# Side-chain changes in a nanobody against a DUF3240 protein

Target, a DUF3240 domain-containing protein from Sterolibacteriaceae: MRPDSDACLKLILPRALEEQVVEFLLHRPQLAGAFVACAVDGHGSSRFMVSAGEEVRGRTERVKIEILTREDMARELVQELRALLPDTNVSYWITAVLAAGSFS

Starting binder, a 120-residue nanobody: DVQLVESGGGLVQPGGSLRLSCAASGDIIIIFEMGWYRQAPGKQRELVATIFISGLTNYADSVKGRFTISRDNAKNTVYLQMNSLRPEDTAVYYCNADLLLRSGKYYDYWGQGTLVTVSS

The two are predicted to dock like this:
Amino acid sequence: MRPDSDACLKLILPRALEEQVVEFLLHRPQLAGAFVACAVDGHGSSRFMVSAGEEVRGRTERVKIEILTREDMARELVQELRALLPDTNVSYWITAVLAAGSFS
Amino acid sequence: DVQLVESGGGLVQPGGSLRLSCAASGDIIIIFEMGWYRQAPGKQRELVATIFISGLTNYADSVKGRFTISRDNAKNTVYLQMNSLRPEDTAVYYCNADLLLRSGKYYDYWGQGTLVTVSS
Repeated sequence: MRPDSDACLKLILPRALEEQVVEFLLHRPQLAGAFVACAVDGHGSSRFMVSAGEEVRGRTERVKIEILTREDMARELVQELRALLPDTNVSYWITAVLAAGSFS
Repeated sequence: DVQLVESGGGLVQPGGSLRLSCAASGDIIIIFEMGWYRQAPGKQRELVATIFISGLTNYADSVKGRFTISRDNAKNTVYLQMNSLRPEDTAVYYCNADLLLRSGKYYDYWGQGTLVTVSS
């Protein structure tokens, strides 16, 4: 984990894109040294989930990737991902991080 | 395949200015980051400046306020405007690009370098 991380970039993407995004992030370790991915179910907003009437379809087809980094690098990653994945169903947000570290 | 061609180096007096250019050519889909590194005789290669696709820049402390990096994405070209040059800026300046090829492969390419000499 980088000592100067102050932001977390969170991506919601179709599972079909997970491998491509992970490969990209691994190529950009200066921007994204460490990240985690998990399968997620979305609810409410159509941007992140299916509607209640369509809950049985593809609820496990989304992946959330969380990337701990600097805010400026998170914003750069978003721009690079837009260039790599134009016109895809990828959503993101960036949150501030009050503290980050590891017990090693 | 990809080729990076530097130009603009030369001999200049202290306090002078030079503008370096580096053009990337080949089957390139995206250039994520371009930049300049330099190596003086007997020293390790060091970062000078980089510029991302967004225009975000990163400078070595030794050049902040004197050097400006810029990028023309339509021409796949990066520029380094070097002002207030000092003898310690003397080095071979190398262009670097981190990019995605049409083949789908990610590569980190280097130019052959252009010599900058600052001497009184």

The site combined the target's helical residues, notably Glu23, Phe24, His27, Asp72, Glu76, Gln79, Glu80, Ala83 and Leu84, with loop residues including Arg28, Gln30 and Leu31. Numbering runs sequentially along each chain, without an antibody scheme.

All structures and binding outcomes here were computed, and none was measured. Each step modified the template, meaning the best design up to that point, and was compared with it.

## 1. Leucine 56 to phenylalanine

Changing leucine 56 to phenylalanine in CDR2 was a predicted loss for binding. Leucine had rested against the target's Asp72, whereas the ring only grazed Asp72 and Met73. A rigid aromatic group may have fitted this spot less easily. The starting design remained the template.

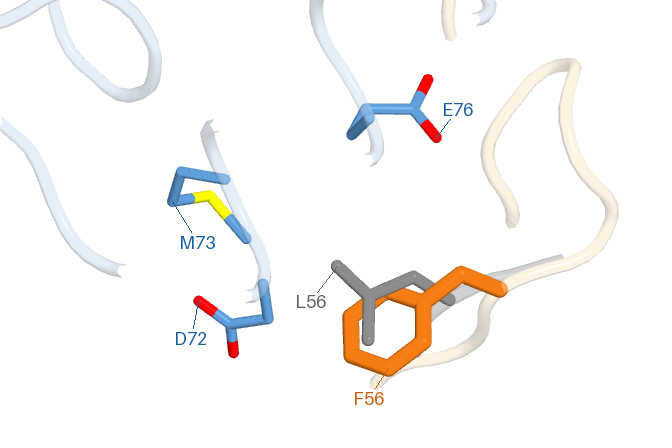
Leucine 56 to phenylalanine near Asp72, Met73 and Glu76, with the old side chain gray, the new one orange and target residues blue. Dashes in these pictures mark polar contacts in a single prediction; some don't hold up in repeat predictions, and the text doesn't count them.

## 2. Isoleucine 53 to serine

With isoleucine 53 changed to serine, modelled binding was weaker than the template's. Isoleucine had lain against the target's Gln79 and Glu80 while its backbone hydrogen-bonded to Glu76. Serine made only glancing contact, and the neighboring binder residue Ser54 lost its own backbone bond to Glu76. Despite new contacts elsewhere, the small side chain apparently left CDR2 poorly seated. It was dropped.

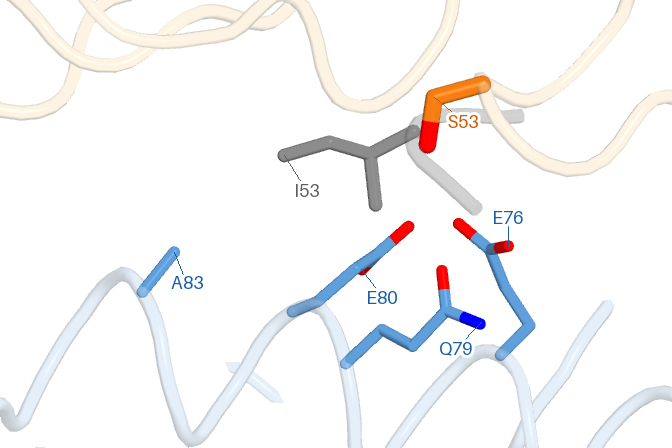
Isoleucine 53 to serine beside the target's Glu76, Gln79, Glu80 and Ala83.

## 3. Phenylalanine 32 to asparagine, aspartate 98 to glutamine, leucine 100 to tyrosine

The variant combining these three changes showed reduced predicted binding and was discarded. In CDR1, Asn32 hydrogen-bonded to the target's Glu80 but gave up phenylalanine's contact with Phe24. In CDR3, Gln98 offered Arg28 a neutral hydrogen bond in place of a salt bridge and no longer engaged His27. Tyr100 reached the target's Phe24, His27 and Leu84, which plausibly helped too little to offset those losses.

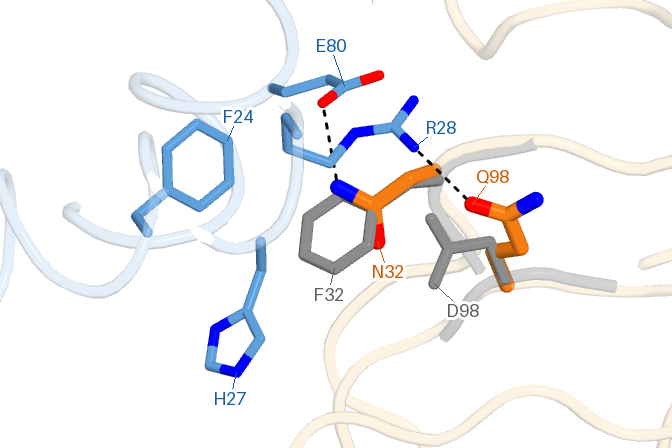
Phenylalanine 32 to asparagine and aspartate 98 to glutamine, with the target's Phe24, His27, Arg28 and Glu80.

## 4. Isoleucine 53 to tyrosine, serine 54 to asparagine, tyrosine 106 to glycine

Together, isoleucine 53 to tyrosine, serine 54 to asparagine and tyrosine 106 to glycine greatly weakened predicted binding. The binder could not be placed reliably, so only the old contacts offered clues. Residues 53 and 54 had held the target's Glu76, and Tyr106 had covered Glu23, Phe24 and His27. Disturbing both areas may have been too much, and the template stood.

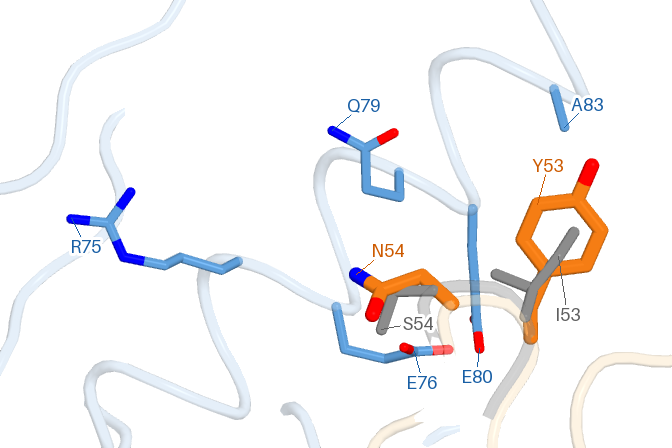
Isoleucine 53 to tyrosine and serine 54 to asparagine near the target's Glu76, Gln79 and Glu80.

## 5. Leucine 56 to methionine, tyrosine 106 to phenylalanine

Carrying leucine 56 to methionine and tyrosine 106 to phenylalanine, the binder was expected to attach more firmly. Met56 retained the target's Asp72 and also reached Glu76, perhaps because its unbranched chain could follow the surface. Phe106 kept tyrosine's partners and added the target's Leu84, a natural match for a nonpolar ring. This step did not separate their contributions, and both entered the template.

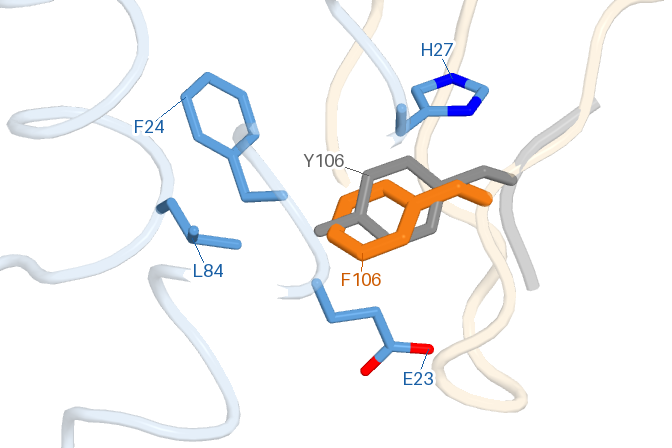
Tyrosine 106 to phenylalanine among the target's Glu23, Phe24, His27 and Leu84.

## 6. Phenylalanine 52 to leucine, serine 54 to tyrosine

With phenylalanine 52 changed to leucine and serine 54 to tyrosine, computed binding trailed the template's by a wide margin. No dependable complex emerged. Phe52 had leaned on the target's Leu31 and Glu76, while Ser54 had bonded to Glu76 through both backbone and hydroxyl. A bulky tyrosine could hardly copy that compact arrangement, although shrinking residue 52 may also have hurt. Neither change was kept.

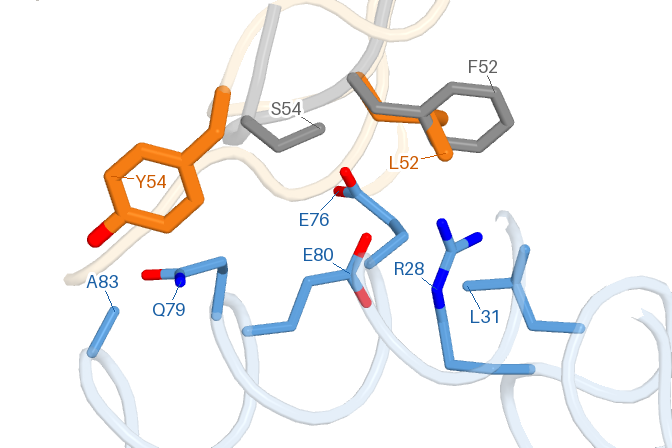
Phenylalanine 52 to leucine and serine 54 to tyrosine, with the target's Leu31, Glu76 and Gln79.

## 7. Phenylalanine 32 to tyrosine, aspartate 98 to glutamate

Phenylalanine 32 to tyrosine with aspartate 98 to glutamate was a large predicted loss for binding, and was rejected. The binder's position became uncertain. Phe32 had sat against the target's Phe24 and Glu80, and Asp98 had engaged His27 and Arg28. Both changes look conservative, but an extra hydroxyl or methylene could upset a close fit.

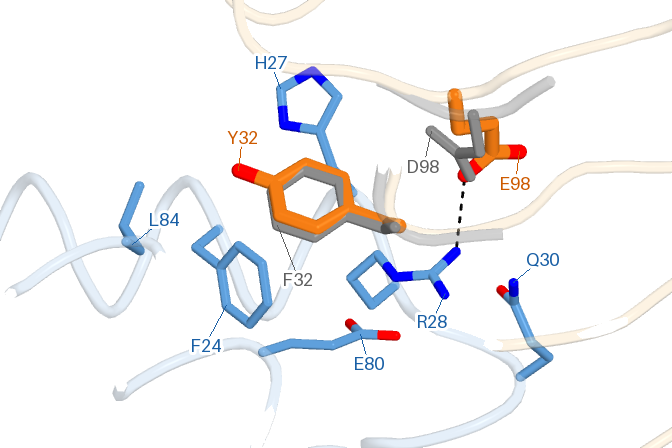
Phenylalanine 32 to tyrosine and aspartate 98 to glutamate near the target's Phe24, His27, Arg28 and Glu80.

## 8. Isoleucine 29 to arginine

With isoleucine 29 changed to arginine in CDR1, modelled binding was stronger than the template's. Isoleucine had made no lasting target contact, whereas the long arginine donated a hydrogen bond to the backbone of Leu84. The binder's Glu33 also gained a bond to the target's Gln30, while residues 53 and 106 lost touch with Gln79 and Leu84, respectively. The benefit could have come from the new bonds or from a subtle shift of the loop. Arg29 was carried forward.

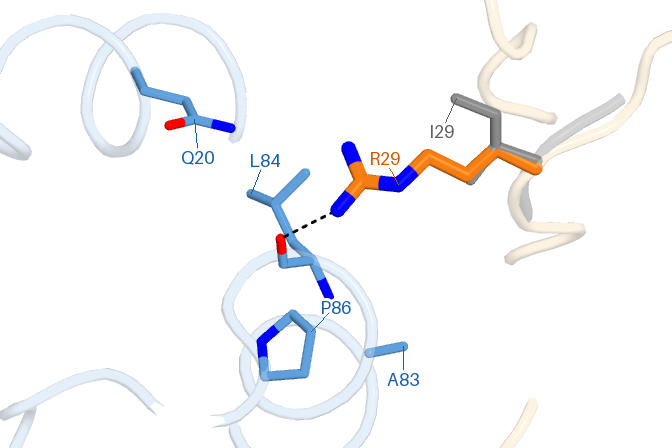
Isoleucine 29 to arginine beside the target's Ala83, Leu84 and Pro86.

## 9. Phenylalanine 32 to glutamine, serine 54 to histidine

The variant with phenylalanine 32 changed to glutamine and serine 54 to histidine showed sharply reduced predicted binding. It had no trustworthy docked arrangement. The pair removed the ring that met the target's Phe24 and the hydroxyl that bonded to Glu76, and either loss could have been responsible. The template was unchanged.

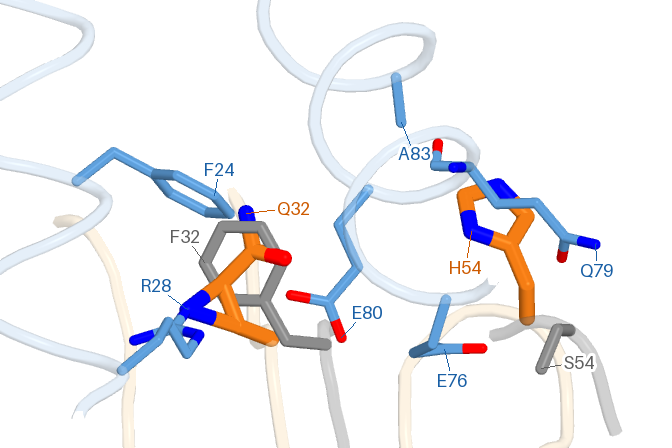
Phenylalanine 32 to glutamine and serine 54 to histidine, with the target's Phe24, Glu76, Gln79 and Glu80.

## 10. Phenylalanine 32 to alanine

On its own, phenylalanine 32 to alanine severely weakened computed binding. Again no reliable complex formed, but this time one position was isolated. A methyl group presumably could not fill the space beside the target's Phe24 and Glu80, which pointed to the ring as an anchor. Phe32 stayed.

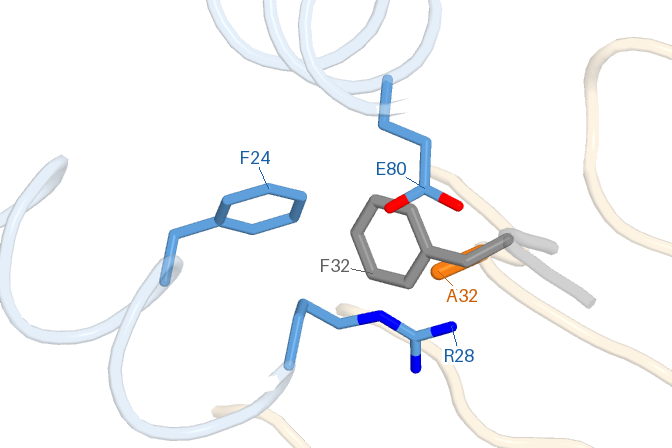
Phenylalanine 32 to alanine near the target's Phe24, Arg28 and Glu80.

## 11. Phenylalanine 106 to tyrosine

Carrying phenylalanine 106 to tyrosine, the binder was expected to attach about as firmly as before. Both rings covered the target's Glu23, Phe24 and His27, so the hydroxyl seemed unimportant. This hinted that Met56 had supplied the gain in step 5, though the template had since acquired Arg29. Phe106 was retained.

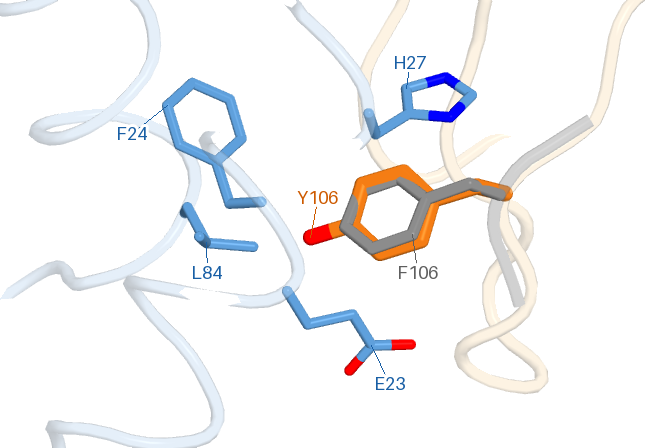
Phenylalanine 106 to tyrosine against the target's Glu23, Phe24, His27 and Leu84.

## 12. Isoleucine 53 to leucine, asparagine 58 to aspartate, leucine 100 to tyrosine

With isoleucine 53 changed to leucine, asparagine 58 to aspartate and leucine 100 to tyrosine, predicted binding surpassed the template's. Leu53 preserved the contacts with the target's Glu76 and Glu80, and residue 58 had no consistent partner before or after. Tyr100 settled onto Leu84, which leucine had only brushed.

Elsewhere, the binder's Arg29 added a bond to the backbone of Ala83, Phe32 met Arg28, and Phe106 regained Leu84. Fuller coverage around the target's Leu84 was a plausible explanation, but no single change could be credited. All three joined the template.

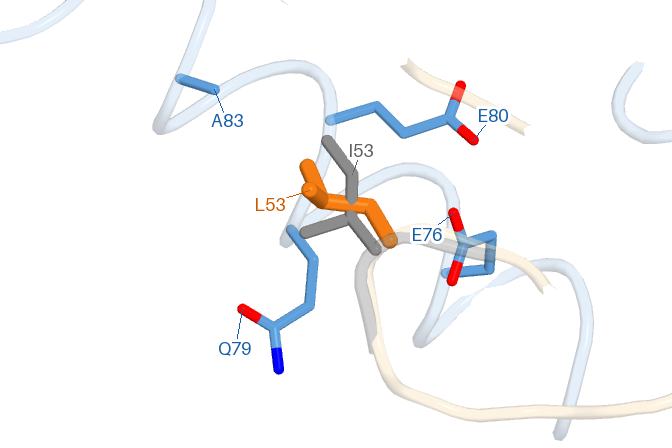
Isoleucine 53 to leucine beside the target's Glu76, Gln79, Glu80 and Ala83.

## 13. Leucine 53 to histidine

Leucine 53 to histidine was roughly binding-neutral in the prediction. Histidine kept the backbone bond to the target's Glu76 and still lay against Glu80. Set beside the serine result, this suggested that adequate bulk mattered more here than strict hydrophobicity. The template kept Leu53.

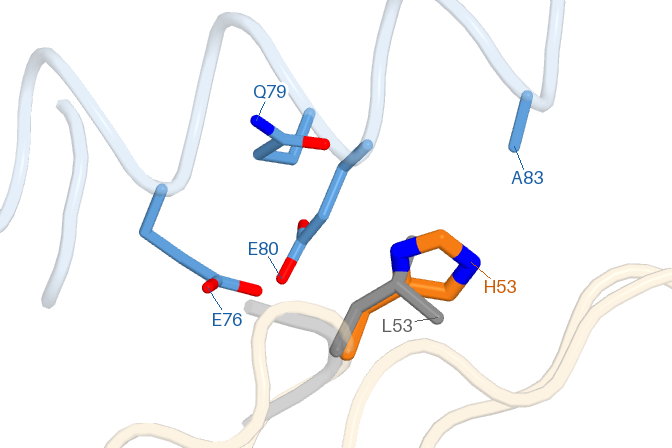
Leucine 53 to histidine near the target's Glu76, Gln79 and Glu80.

## 14. Arginine 29 to proline, phenylalanine 106 to tyrosine, tyrosine 107 to alanine

With arginine 29 changed to proline, phenylalanine 106 to tyrosine and tyrosine 107 to alanine, modelled binding was about the same. Pro29 lost the bonds to the backbone of the target's Ala83 and Leu84, Tyr106 let go of Leu84, and Ala107 gave up a faint contact with His27. New CDR2 contacts with the target's Met73, Glu76 and Gln79 may have compensated. Arginine's bonds thus looked dispensable in this combination, which was not adopted.

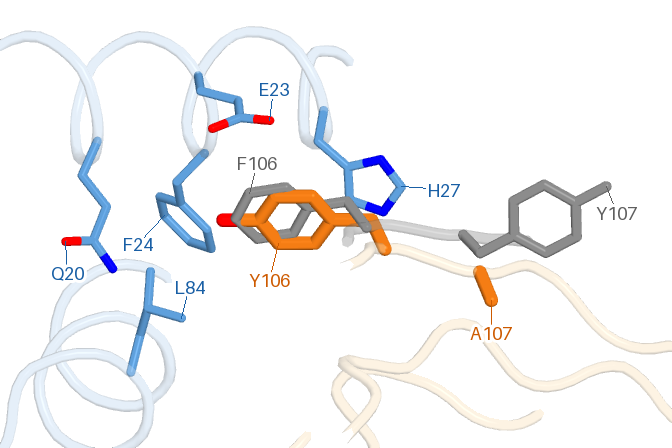
Phenylalanine 106 to tyrosine and tyrosine 107 to alanine, with the target's Glu23, Phe24, His27 and Leu84.

## 15. Phenylalanine 52 to tyrosine, phenylalanine 106 to tyrosine, tyrosine 107 to glutamate

The variant with phenylalanines 52 and 106 changed to tyrosine and tyrosine 107 to glutamate showed essentially unchanged predicted binding. Tyr52 still met the target's Leu31 and Glu76, and Tyr106 kept its partners except Leu84. Glu107 made no stable contact. Both ring positions apparently had room for a hydroxyl, and residue 107 seemed peripheral. The template remained in place.

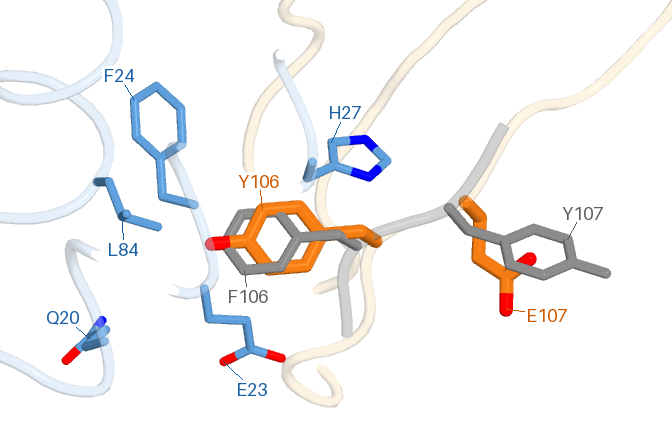
Phenylalanine 106 to tyrosine and tyrosine 107 to glutamate near the target's Glu23, Phe24 and His27.

## 16. Tyrosine 100 to isoleucine

Tyrosine 100 to isoleucine left computed binding much as it was. Isoleucine only skimmed the target's Leu84, while the binder's Arg29 came to rest against that residue and lost its bond to Ala83. This cast doubt on Tyr100 as the sole source of the gain in step 12. Tyrosine stayed in the template.

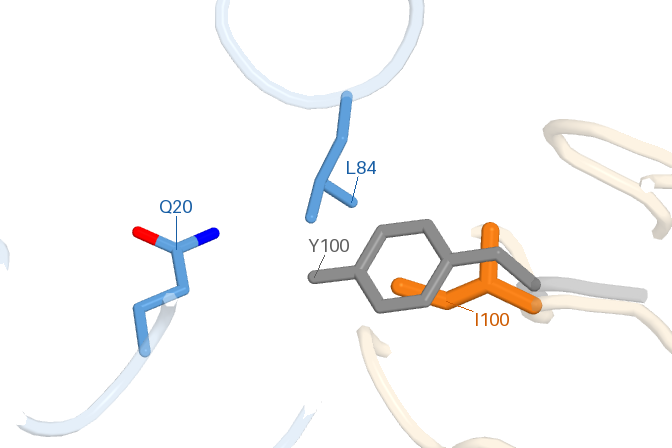
Tyrosine 100 to isoleucine with the target's Gln20 and Leu84.

## 17. Arginine 29 to aspartate, isoleucine 30 to valine, phenylalanine 52 to serine

Carrying arginine 29 to aspartate, isoleucine 30 to valine and phenylalanine 52 to serine, the binder was expected to attach less firmly. Asp29 lost the bonds to the target's backbone, and the shorter Val30 kept Ala83 but not Leu84. Ser52 hydrogen-bonded to Glu76 but left Leu31, and the binder's Glu33 lost its salt bridge to Arg28. Since proline had been tolerated at 29, the lost packing and salt bridge seemed likelier causes than the missing arginine. The changes were dropped.

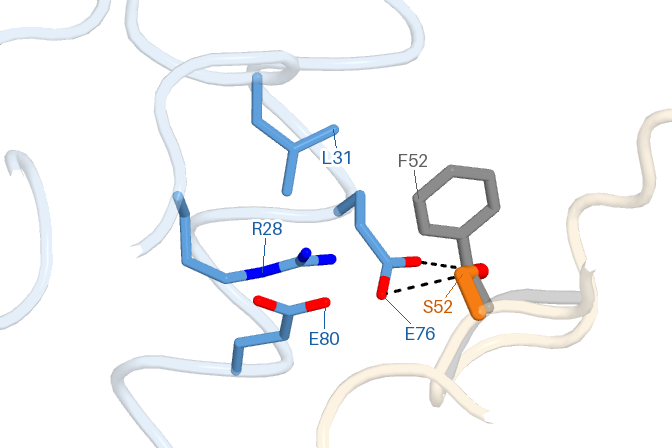
Phenylalanine 52 to serine among the target's Arg28, Leu31, Glu76 and Glu80.

## What this target wants from a binder

The best design came from step 12 and carried Arg29, Leu53, Met56, Asp58, Tyr100 and Phe106. Its modelled interface was confident, and its predicted binding was far better than the starting design's.

Final sequence: DVQLVESGGGLVQPGGSLRLSCAASGDIRIIFEMGWYRQAPGKQRELVATIFLSGMTDYADSVKGRFTISRDNAKNTVYLQMNSLRPEDTAVYYCNADLYLRSGKFYDYWGQGTLVTVSS

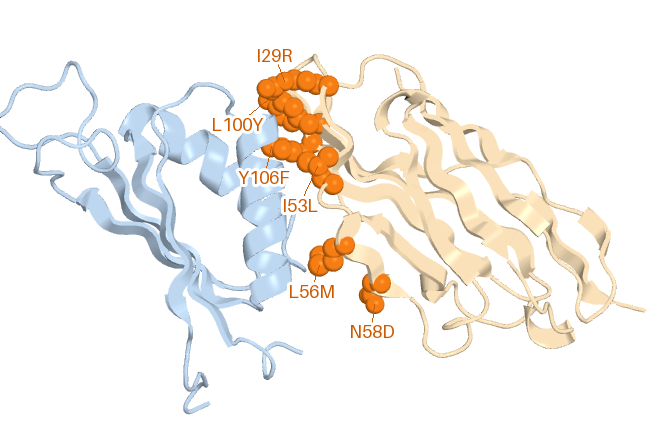
The final complex, with the target pale blue, the binder pale orange and side chains that differ from the start as orange spheres.

The predictions favored phenylalanine at binder position 32, against the target's Phe24 and Glu80, and either phenylalanine or tyrosine at 52 and 106. Around the target's Glu76, they favored a medium-sized residue at 53, a small serine at 54 and a flexible methionine at 56. The acidic Glu33 and Asp98 complemented the target's Arg28, although neither was tested alone. Ile30, Arg29 and Tyr100 covered the area around Leu84, with the latter two proving replaceable in the models.

The predictions argued most clearly against alanine at 32, serine at 53 and phenylalanine at 56. Every variant that replaced Phe32, enlarged Ser54 or altered Asp98 also fared worse, though mostly with other changes present. Designs that traded a well-seated ring for a new hydrogen bond, at 32 or 52, came out behind in predicted binding.